The target is the ferric uptake regulation protein: MRMTEQRRVIARVLDGADDHPDVEELYRRSVEVDPKISISTVYRTVRLFEDIGIIERHDFRDGRSRYETVPEEHHDHLIDLKTGQVIEFHSAEIEALQERIAREHGFRLVDHRLELYGIPLKKGDA

The starting antibody Fv, with heavy (HC) and light (LC) chains each numbered sequentially: VH: EVQLVESGGGLVQPGGSLRLSCAASGFTFSKYFMNWVRQAPGKGLEWVGQIRTKSNGYTTHYAESVKGRFTISRDDSKNSLYLQMNSLKTEDTAVYYCARQWNPTTSLDYWGQGTTVTVSS VL: DIVMTQTPLSLSVTPGQPASISCKSSQSLLSRFFLIVLNWVLQKPGQSPQRLIYELDERDSGVPDRFSGSGSGTDFTLKISRVEAEDVGVYYCMQSLKLPTFGQGTKLEIK

Structure prediction before any mutation:
């Protein structure tokens, strides 16, 4: 991927961001650095990064799309069945167990994907 | 105009404690990561540690040489960064700079003038 | 930790002549967003450090165009096309891909 000057600014804004900005917020942060950046350039650049898999688009019921950097480390998902919310988590204990199970079956674990599905506990539930 | 002004340096004995401050002005302090970098006499620059923003949970990171002895904190309402230094060693003798950073991978774009810490018997 | 190695550690240059400073990193400084996060910091005599170049080749505001950064992978270069007396000081390369680390510094002097 070749980096134009404006793509570099947008990349700089996204790199390390962990507050899930929408396109309007990305645009606002980008024009603070380079006022000539258009919102259409932000949209195109975000789509490019989404297409290559380094950010993910999350659509919410409020009609807004927010963008999250895909972690280099593997993260597992807990999915709220009532709302569709995705809670990202990581557990070293689960990772160790997965590796042990693979070794017990004669495999070196290369990768895994874990998705948990649940419903929220109510106050007072155990 | 961005300004960073360190204070609180001085002479302290080995094993002592000292608290440095960095007063920030001319920018929205709460939106930036803040770093401490030090320079021993006649030596190069050594990164000491970092504190992130409220939206990042105010997480801190430290160089191995100071971990467990130094604590970075910030007060966004006072535009102030702090470095609490405990169990000081002669190797901690340096000029201490605060430096501003926008994102984890961006450079340190503005530096203060430094405050001198001398750890000596 | 990413180790940054500068050469030379000292450089004497006649005014008007070019200067070149090498910086090598122990690993690639290419971020997942395709940014090369190699920076140059200048400390003039008696002053605090100041940013000179960031993201490989972006000059900071007010930095003359006789300063240029270049490189790829793990090998980086700062060039001054025509050294002036005001360029004296110590130049540090610095990586910001991970928690920051600095090169040893290169002292530039006028001959």
């Amino acid at each position: 991927m070749r980096m134009t000057e404006q793509r570099r600014v947008i990349a700089r804004v996204l790199d390390g961001a962990d507050d899930h900005p929408d396109v309007e917020e990305l645009y606002r942060r980008s024009v603070e650095v380079d006022p000539k950046i258009s919102i259409s350039t932000v949209y195109r650049t975000v789509r490019l990064f989404e297409d290559i898999g380094i950010i993910e688009r999350h659509d919410f019921r409020d009609g807004r799309s927010r963008y999250e950097t895909v972690p280099e480390e593997h993260h597992d998902h807990l999915i709220d069945l009532k709302t569709g919310q995705v809670i990202e988590f990581h557990s070293a204990e689960i990772e160790a167990l997965q590796e042990r199970i693979a070794r017990e079956h004669g495999f070196r674990l290369v990768d895994h994907r874990l998705e948990l599905y649940g419903i929220p506990l109510k106050k007072g539930d155990a | 105009e961005v300004q960073l002004v360190e204070s609180g340096g001085g002479l302290v004995q080995p094993g002592g404690s000292l608290r440095l401050s960095c007063a920030a002005s001319g920018f929205t302090f709460s939106k930036y990561f803040m770093n401490w970098v030090r320079q021993a006499p006649g030596k190069g620059l050594e990164w000491v540690g970092q504190i992130r923003t409220k939206s990042n949970g105010y997480t801190t990171h430290y160089a191995e040489s100071v971990k467990g002895r130094f604590t970075i904190s910030r007060d966004d309402s006072k535009n102030s960064l702090y470095l609490q230094m405990n169990s000081l060693k002669t190797e901690d003798t340096a000029v201490y700079y605060c430096a501003r950073q926008w994102n984890p991978t961006t450079s340190l774009d503005y530096w203060g003038q430094g405050t001198t810490v001398t750890v000596s018997s | 930790d990413i180790v940054m190695t500068q050469t030379p550690l000292s450089l004497s240059v006649t005014p008007g002549q070019p200067a070149s400073i090498s910086c090598k990193s122990s690993q690639s400084l290419l971020s997942r967003f395709f940014l090369i996060v190699l920076n140059w910091v200048l400390q003039k005599p008696g002053q605090s450090p100041q940013r000179l170049i960031y993201e490989l080749d972006e000059r900071d505001s007010g930095v003359p165009d006789r300063f240029s950064g270049s490189g790829s992978g793990t090998d980086f270069t700062l060039k001054i096309s025509r050294v002036e007396a005001e360029d004296v000081g110590v130049y540090y390369c610095m990586q910001s891909l991970k928690l920051p680390t600095f090169g040893q510094g290169t002292k530039l002097e006028i001959k």

All structures and binding changes here are computed predictions, not laboratory measurements.

## Step 1: HC Thr53

What would you expect if HC Thr53→Ile were applied to the binder?

Prediction: Expect weaker binding. This CDR-H2 threonine has no lasting contact with the target, and the variant cannot be placed reliably, so contacts do not explain the loss. The starting design remains the incumbent.

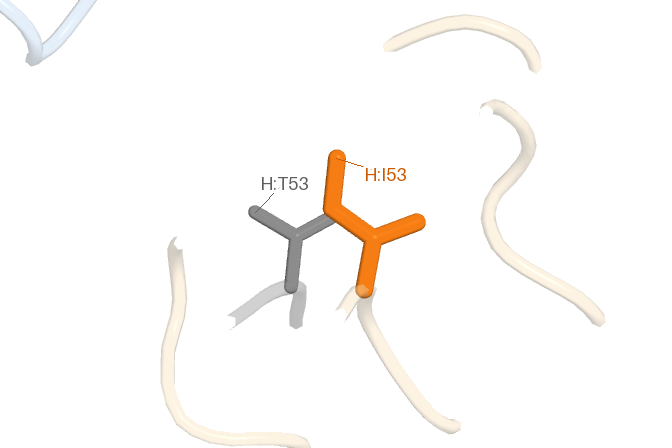
HC Thr53→Ile, with no target residue near enough to draw; close-ups show old side chains gray, new ones orange and target residues blue. Each close-up shows one of several predicted models, with close polar atoms joined by dashes; the text goes by what most predictions agree on, which may be fewer bonds.

## Step 2: HC Asn103

How would HC Asn103→Asp affect complex formation?

Prediction: It is disfavoured, and the edit is dropped. In CDR-H3, asparagine hydrogen-bonds to the backbone of target Arg12 and Val13. The variant has no dependable pose, perhaps because aspartate cannot donate hydrogen bonds to backbone carbonyls.

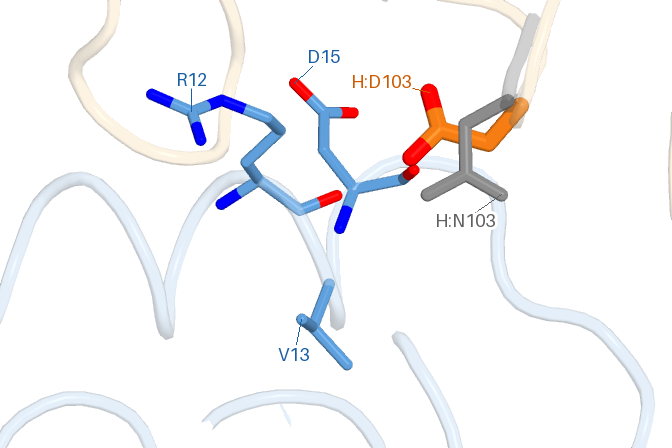
HC Asn103→Asp, laid onto the earlier pose, with target Arg12, Val13 and Asp15.

## Step 3: HC Pro104

Is HC Pro104→Arg affinity-enhancing, affinity-reducing or affinity-neutral?

Prediction: Affinity-enhancing, giving a new incumbent. Proline only rests against target Gly16. Arginine keeps that contact, hydrogen-bonds to the backbone of target Asp15 and Gly16, and forms salt bridges with Asp15 and Asp18. A long, positive side chain seems to suit this acidic patch.

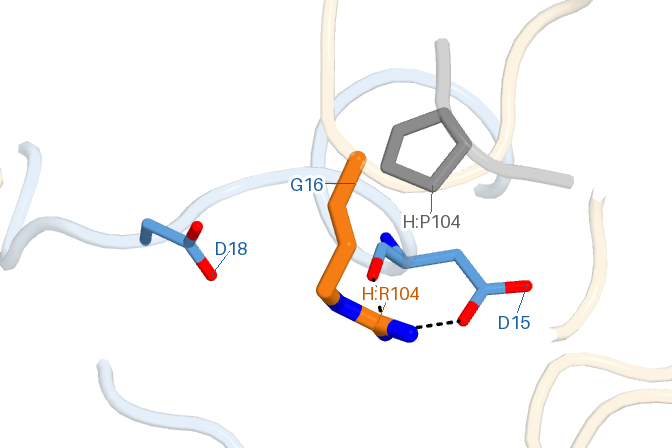
HC Pro104→Arg with target Asp15, Gly16 and Asp18.

## Step 4: LC Glu58

What would you expect from LC Glu58→Leu?

Prediction: Expect stronger binding, so the edit is kept. This CDR-L2 glutamate both packs against target Arg8 and pairs with its charge, while leucine retains only the packing. LC Glu55 and Asp57 already form salt bridges with that arginine, so a third acid may be less useful than a nonpolar neighbour.

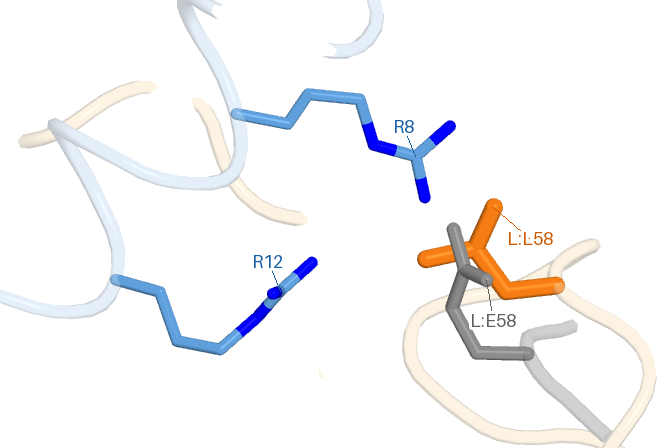
LC Glu58→Leu with target Arg8 and Arg12.

## Step 5: LC Ser31

What does LC Ser31→Ala do to complex formation?

Prediction: It is disfavoured, and the incumbent stands. Removing this CDR-L1 hydroxyl removes a hydrogen bond to target Asp15, the likely cause. LC Leu35 also leaves target Arg12, and a hydrogen bond gained between HC Thr105 and target Asp15 apparently cannot compensate.

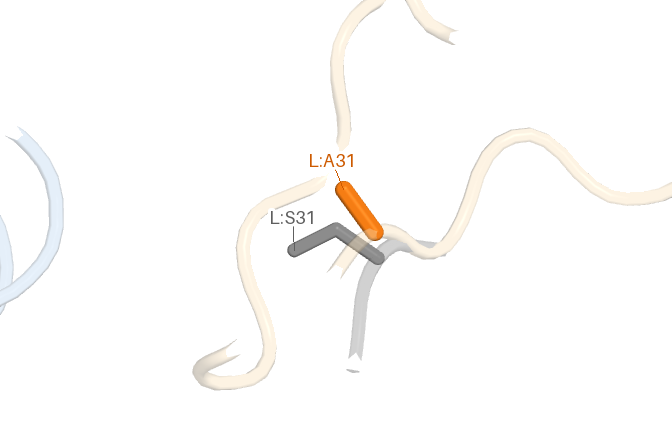
LC Ser31→Ala, with the old binder laid onto the new pose.

## Step 6: LC Asp57

Does LC Asp57→Asn enhance affinity, reduce it or leave it alone?

Prediction: Roughly affinity-neutral, so aspartate stays. Its salt bridge to target Arg8 becomes a hydrogen bond, suggesting that an uncharged polar partner is enough here.

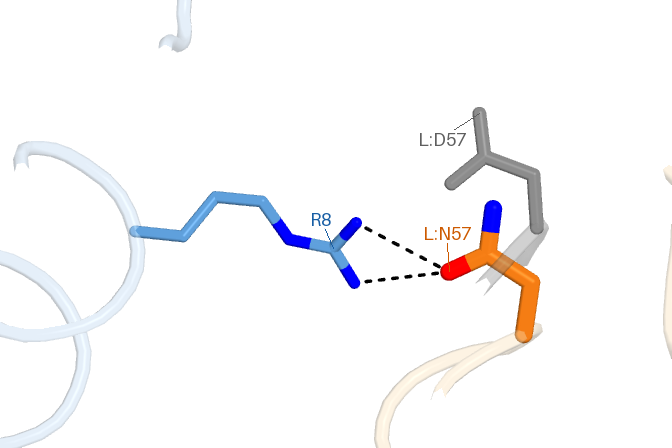
LC Asp57→Asn with target Arg8.

## Step 7: LC Phe34, Glu55 and Asp57

What would you expect from LC Phe34→Ser + LC Glu55→Val + LC Asp57→Gly?

Prediction: Expect much weaker binding; none is kept. In the incumbent, LC Phe34 lies against target Met1, Met3, Phe49 and Ile52. LC Glu55 forms salt bridges with target Arg8 and Arg12, and LC Asp57 with Arg8. The variant has no reliable placement. Losing a hydrophobic anchor and two charges could explain this, but no single edit can be blamed.

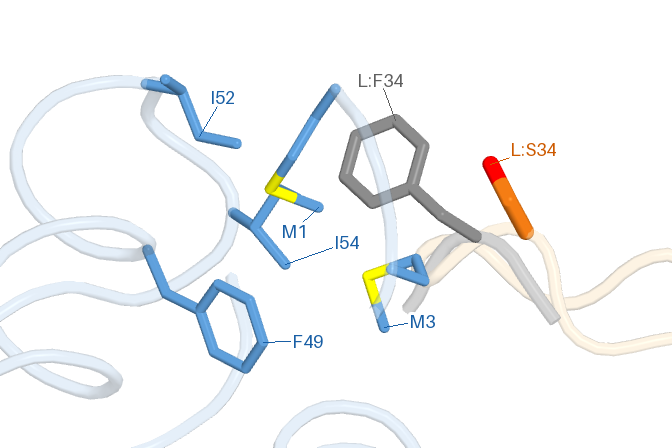
LC Phe34→Ser with target Met1, Met3, Phe49, Ile52 and Ile54.

## Step 8: HC Phe33, HC Arg52 and LC Val37

How would HC Phe33→Leu + HC Arg52→Lys + LC Val37→Leu affect complex formation?

Prediction: It is favoured, and all three join the incumbent. None of the old residues touches the target consistently, nor does HC Leu33. HC Lys52 just grazes target Asp18, and LC Leu37 brushes target Asp15. Such faint contacts do not explain the gain or single out an edit.

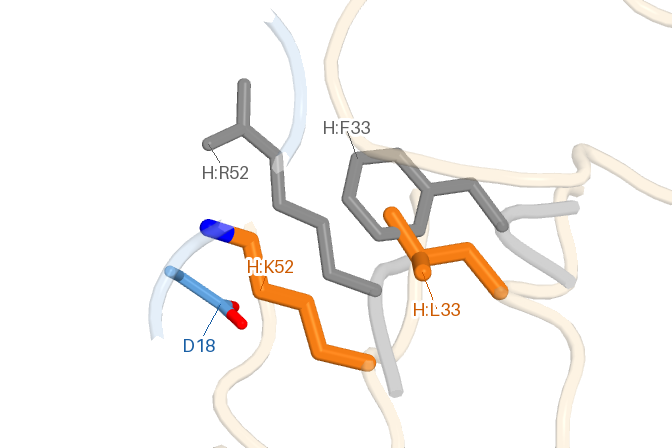
HC Arg52→Lys + HC Phe33→Leu with target Asp18.

## Step 9: HC Arg104, LC Arg32 and LC Phe33

How would you categorise the effect on affinity of HC Arg104→His + LC Arg32→Tyr + LC Phe33→Leu?

Prediction: Strongly affinity-reducing, so the incumbent holds. Histidine still touches target Gly16 but loses the hydrogen bond to the Asp15 backbone. Tyrosine trades a hydrogen bond to the target's Val70 backbone for packing against Ile54, Thr69 and Val70. Leucine no longer reaches target Phe49 or Ile55, and neighbouring LC Phe34 loses target Met3 and Phe49. Any of these changes could contribute.

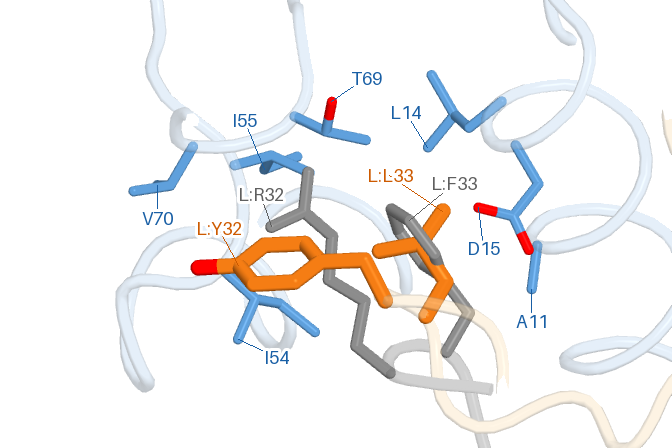
LC Phe33→Leu + LC Arg32→Tyr with target residues including Leu14, Ile54, Thr69 and Val70.

## Step 10: LC Ser31

What would you expect if the binder carried LC Ser31→Tyr?

Prediction: Expect far weaker binding; serine stays. Serine hydrogen-bonds to target Asp15, whereas the tyrosine variant yields no trustworthy pose. Tyrosine has a hydroxyl too, but its ring is probably too bulky. Together with the alanine result, this suggests the site needs a side chain both small and polar.

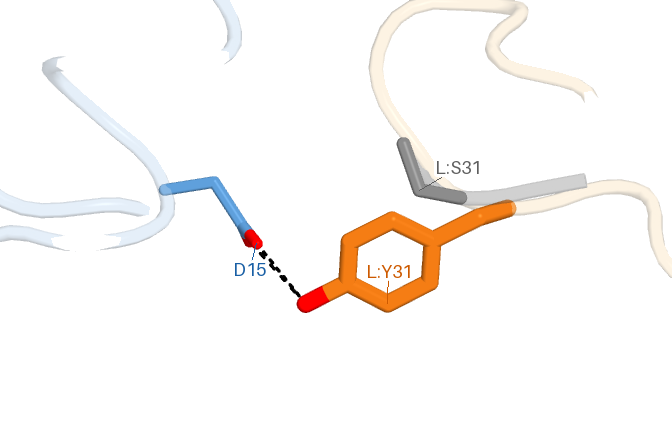
LC Ser31→Tyr with target Asp15.

## Step 11: LC Phe33

What happens to complex formation with LC Phe33→Ile?

Prediction: It is strongly disfavoured, and the edit is discarded. Phenylalanine sits among target Ala11, Leu14, Asp15, Phe49, Ile54, Ile55 and Thr69. Isoleucine keeps all but Ile55, yet LC Phe34 exchanges target Met1, Met3 and Phe49 for Ile54. A flat ring may fill this largely hydrophobic pocket, and position its neighbour, better than a branched chain can.

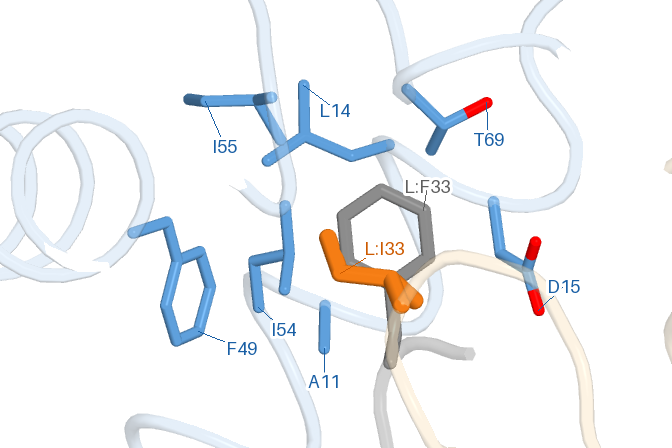
LC Phe33→Ile with target residues including Leu14, Phe49, Ile54 and Ile55.

## Step 12: LC Phe33

Is LC Phe33→Tyr affinity-enhancing, affinity-reducing or affinity-neutral?

Prediction: About neutral, leaving the incumbent in place. Tyrosine preserves most of the packing and adds a hydrogen bond to target Thr69. Like isoleucine, it loses target Ile55, so the aromatic ring appears to matter more than that particular contact.

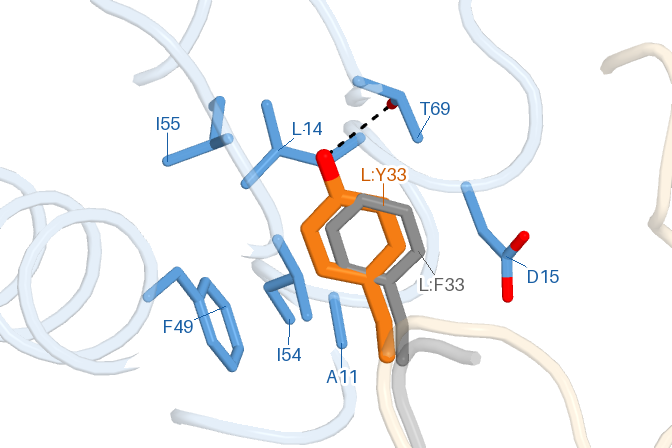
LC Phe33→Tyr with target residues including Phe49, Ile54, Ile55 and Thr69.

## Step 13: HC Trp102

What would you expect from HC Trp102→Gln?

Prediction: Expect weaker binding, so tryptophan stays. Its broad ring lies against target Arg12, Val13 and Val33, while glutamine finds no stable contact. HC Asn103 and Thr106 also lose target Arg12, and LC Phe33 loses target Thr69, suggesting that tryptophan helps seat the surrounding interface.

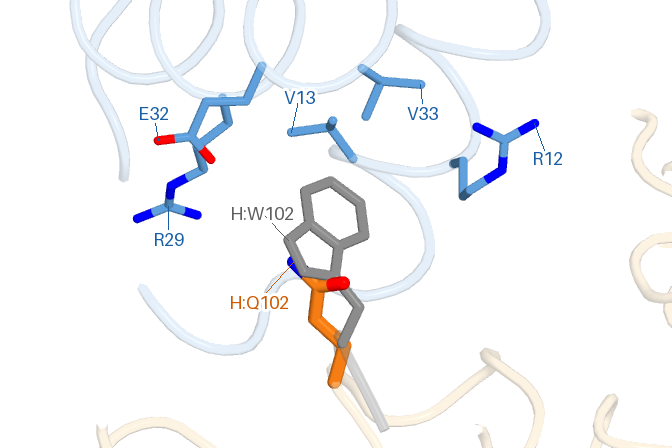
HC Trp102→Gln with target Arg12, Val13, Arg29, Glu32 and Val33.

## Step 14: LC Leu30

How would LC Leu30→Val affect complex formation?

Prediction: It is essentially unaffected, and the edit is not adopted. Neither side chain steadily engages the target. Elsewhere, HC Asn56 loses its hydrogen bond to target Asp18, HC Thr105 leaves target Asp15, and LC Phe34 leaves target Phe49, with little apparent cost.

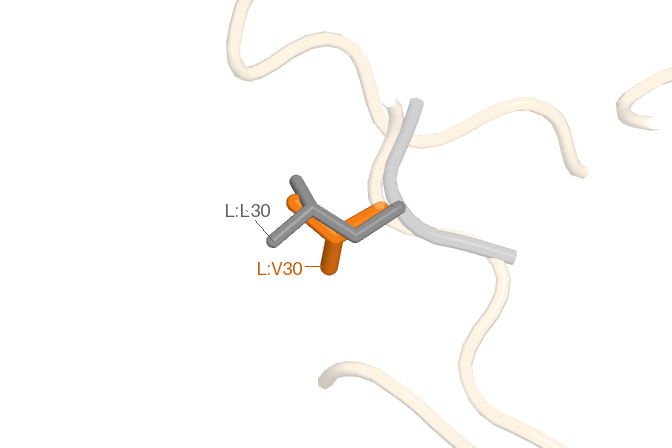
LC Leu30→Val, with no target residue near enough to draw.

## What the predictions favour

The best design overall is the incumbent from step 8: VH: EVQLVESGGGLVQPGGSLRLSCAASGFTFSKYLMNWVRQAPGKGLEWVGQIKTKSNGYTTHYAESVKGRFTISRDDSKNSLYLQMNSLKTEDTAVYYCARQWNRTTSLDYWGQGTTVTVSS VL: DIVMTQTPLSLSVTPGQPASISCKSSQSLLSRFFLILLNWVLQKPGQSPQRLIYELDLRDSGVPDRFSGSGSGTDFTLKISRVEAEDVGVYYCMQSLKLPTFGQGTKLEIK

It carries HC Phe33→Leu + HC Arg52→Lys + HC Pro104→Arg + LC Val37→Leu + LC Glu58→Leu. It is predicted to bind far better than the start, with moderate confidence in the modelled interface.

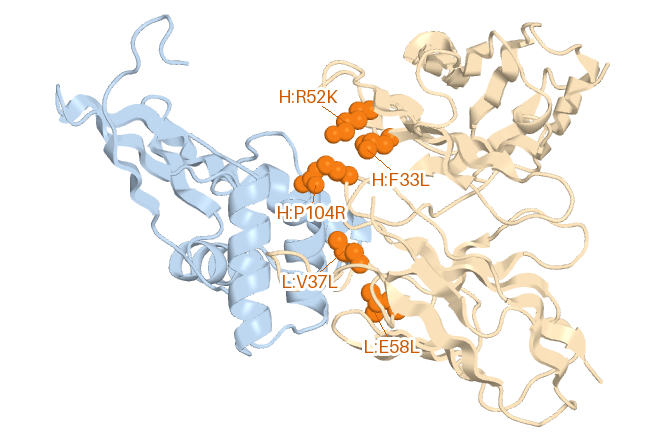
The final complex, with the target pale blue, the binder pale orange and the changed side chains as orange spheres.

The predictions favour aromatic rings on the target's hydrophobic surfaces: phenylalanine or tyrosine at LC 33, tryptophan at HC 102, and probably phenylalanine at LC 34, which was only changed in combination. Around target Asp15 and Asp18, they favour a small hydrogen-bonding serine at LC 31 and arginine at HC 104. In the final model, that arginine keeps its hydrogen bond to the target's Asp15 backbone but not its salt bridges.

Target Arg8 and Arg12 are met by glutamate at LC 55, also never edited alone. Beside it, LC 57 accepts aspartate or asparagine, while LC 58 does better with leucine than with another acid.

The predictions argue against isoleucine at LC 33, removing the hydroxyl or adding a ring at LC 31, glutamine at HC 102, an acid in place of the backbone-binding HC Asn103, and isoleucine at HC 53.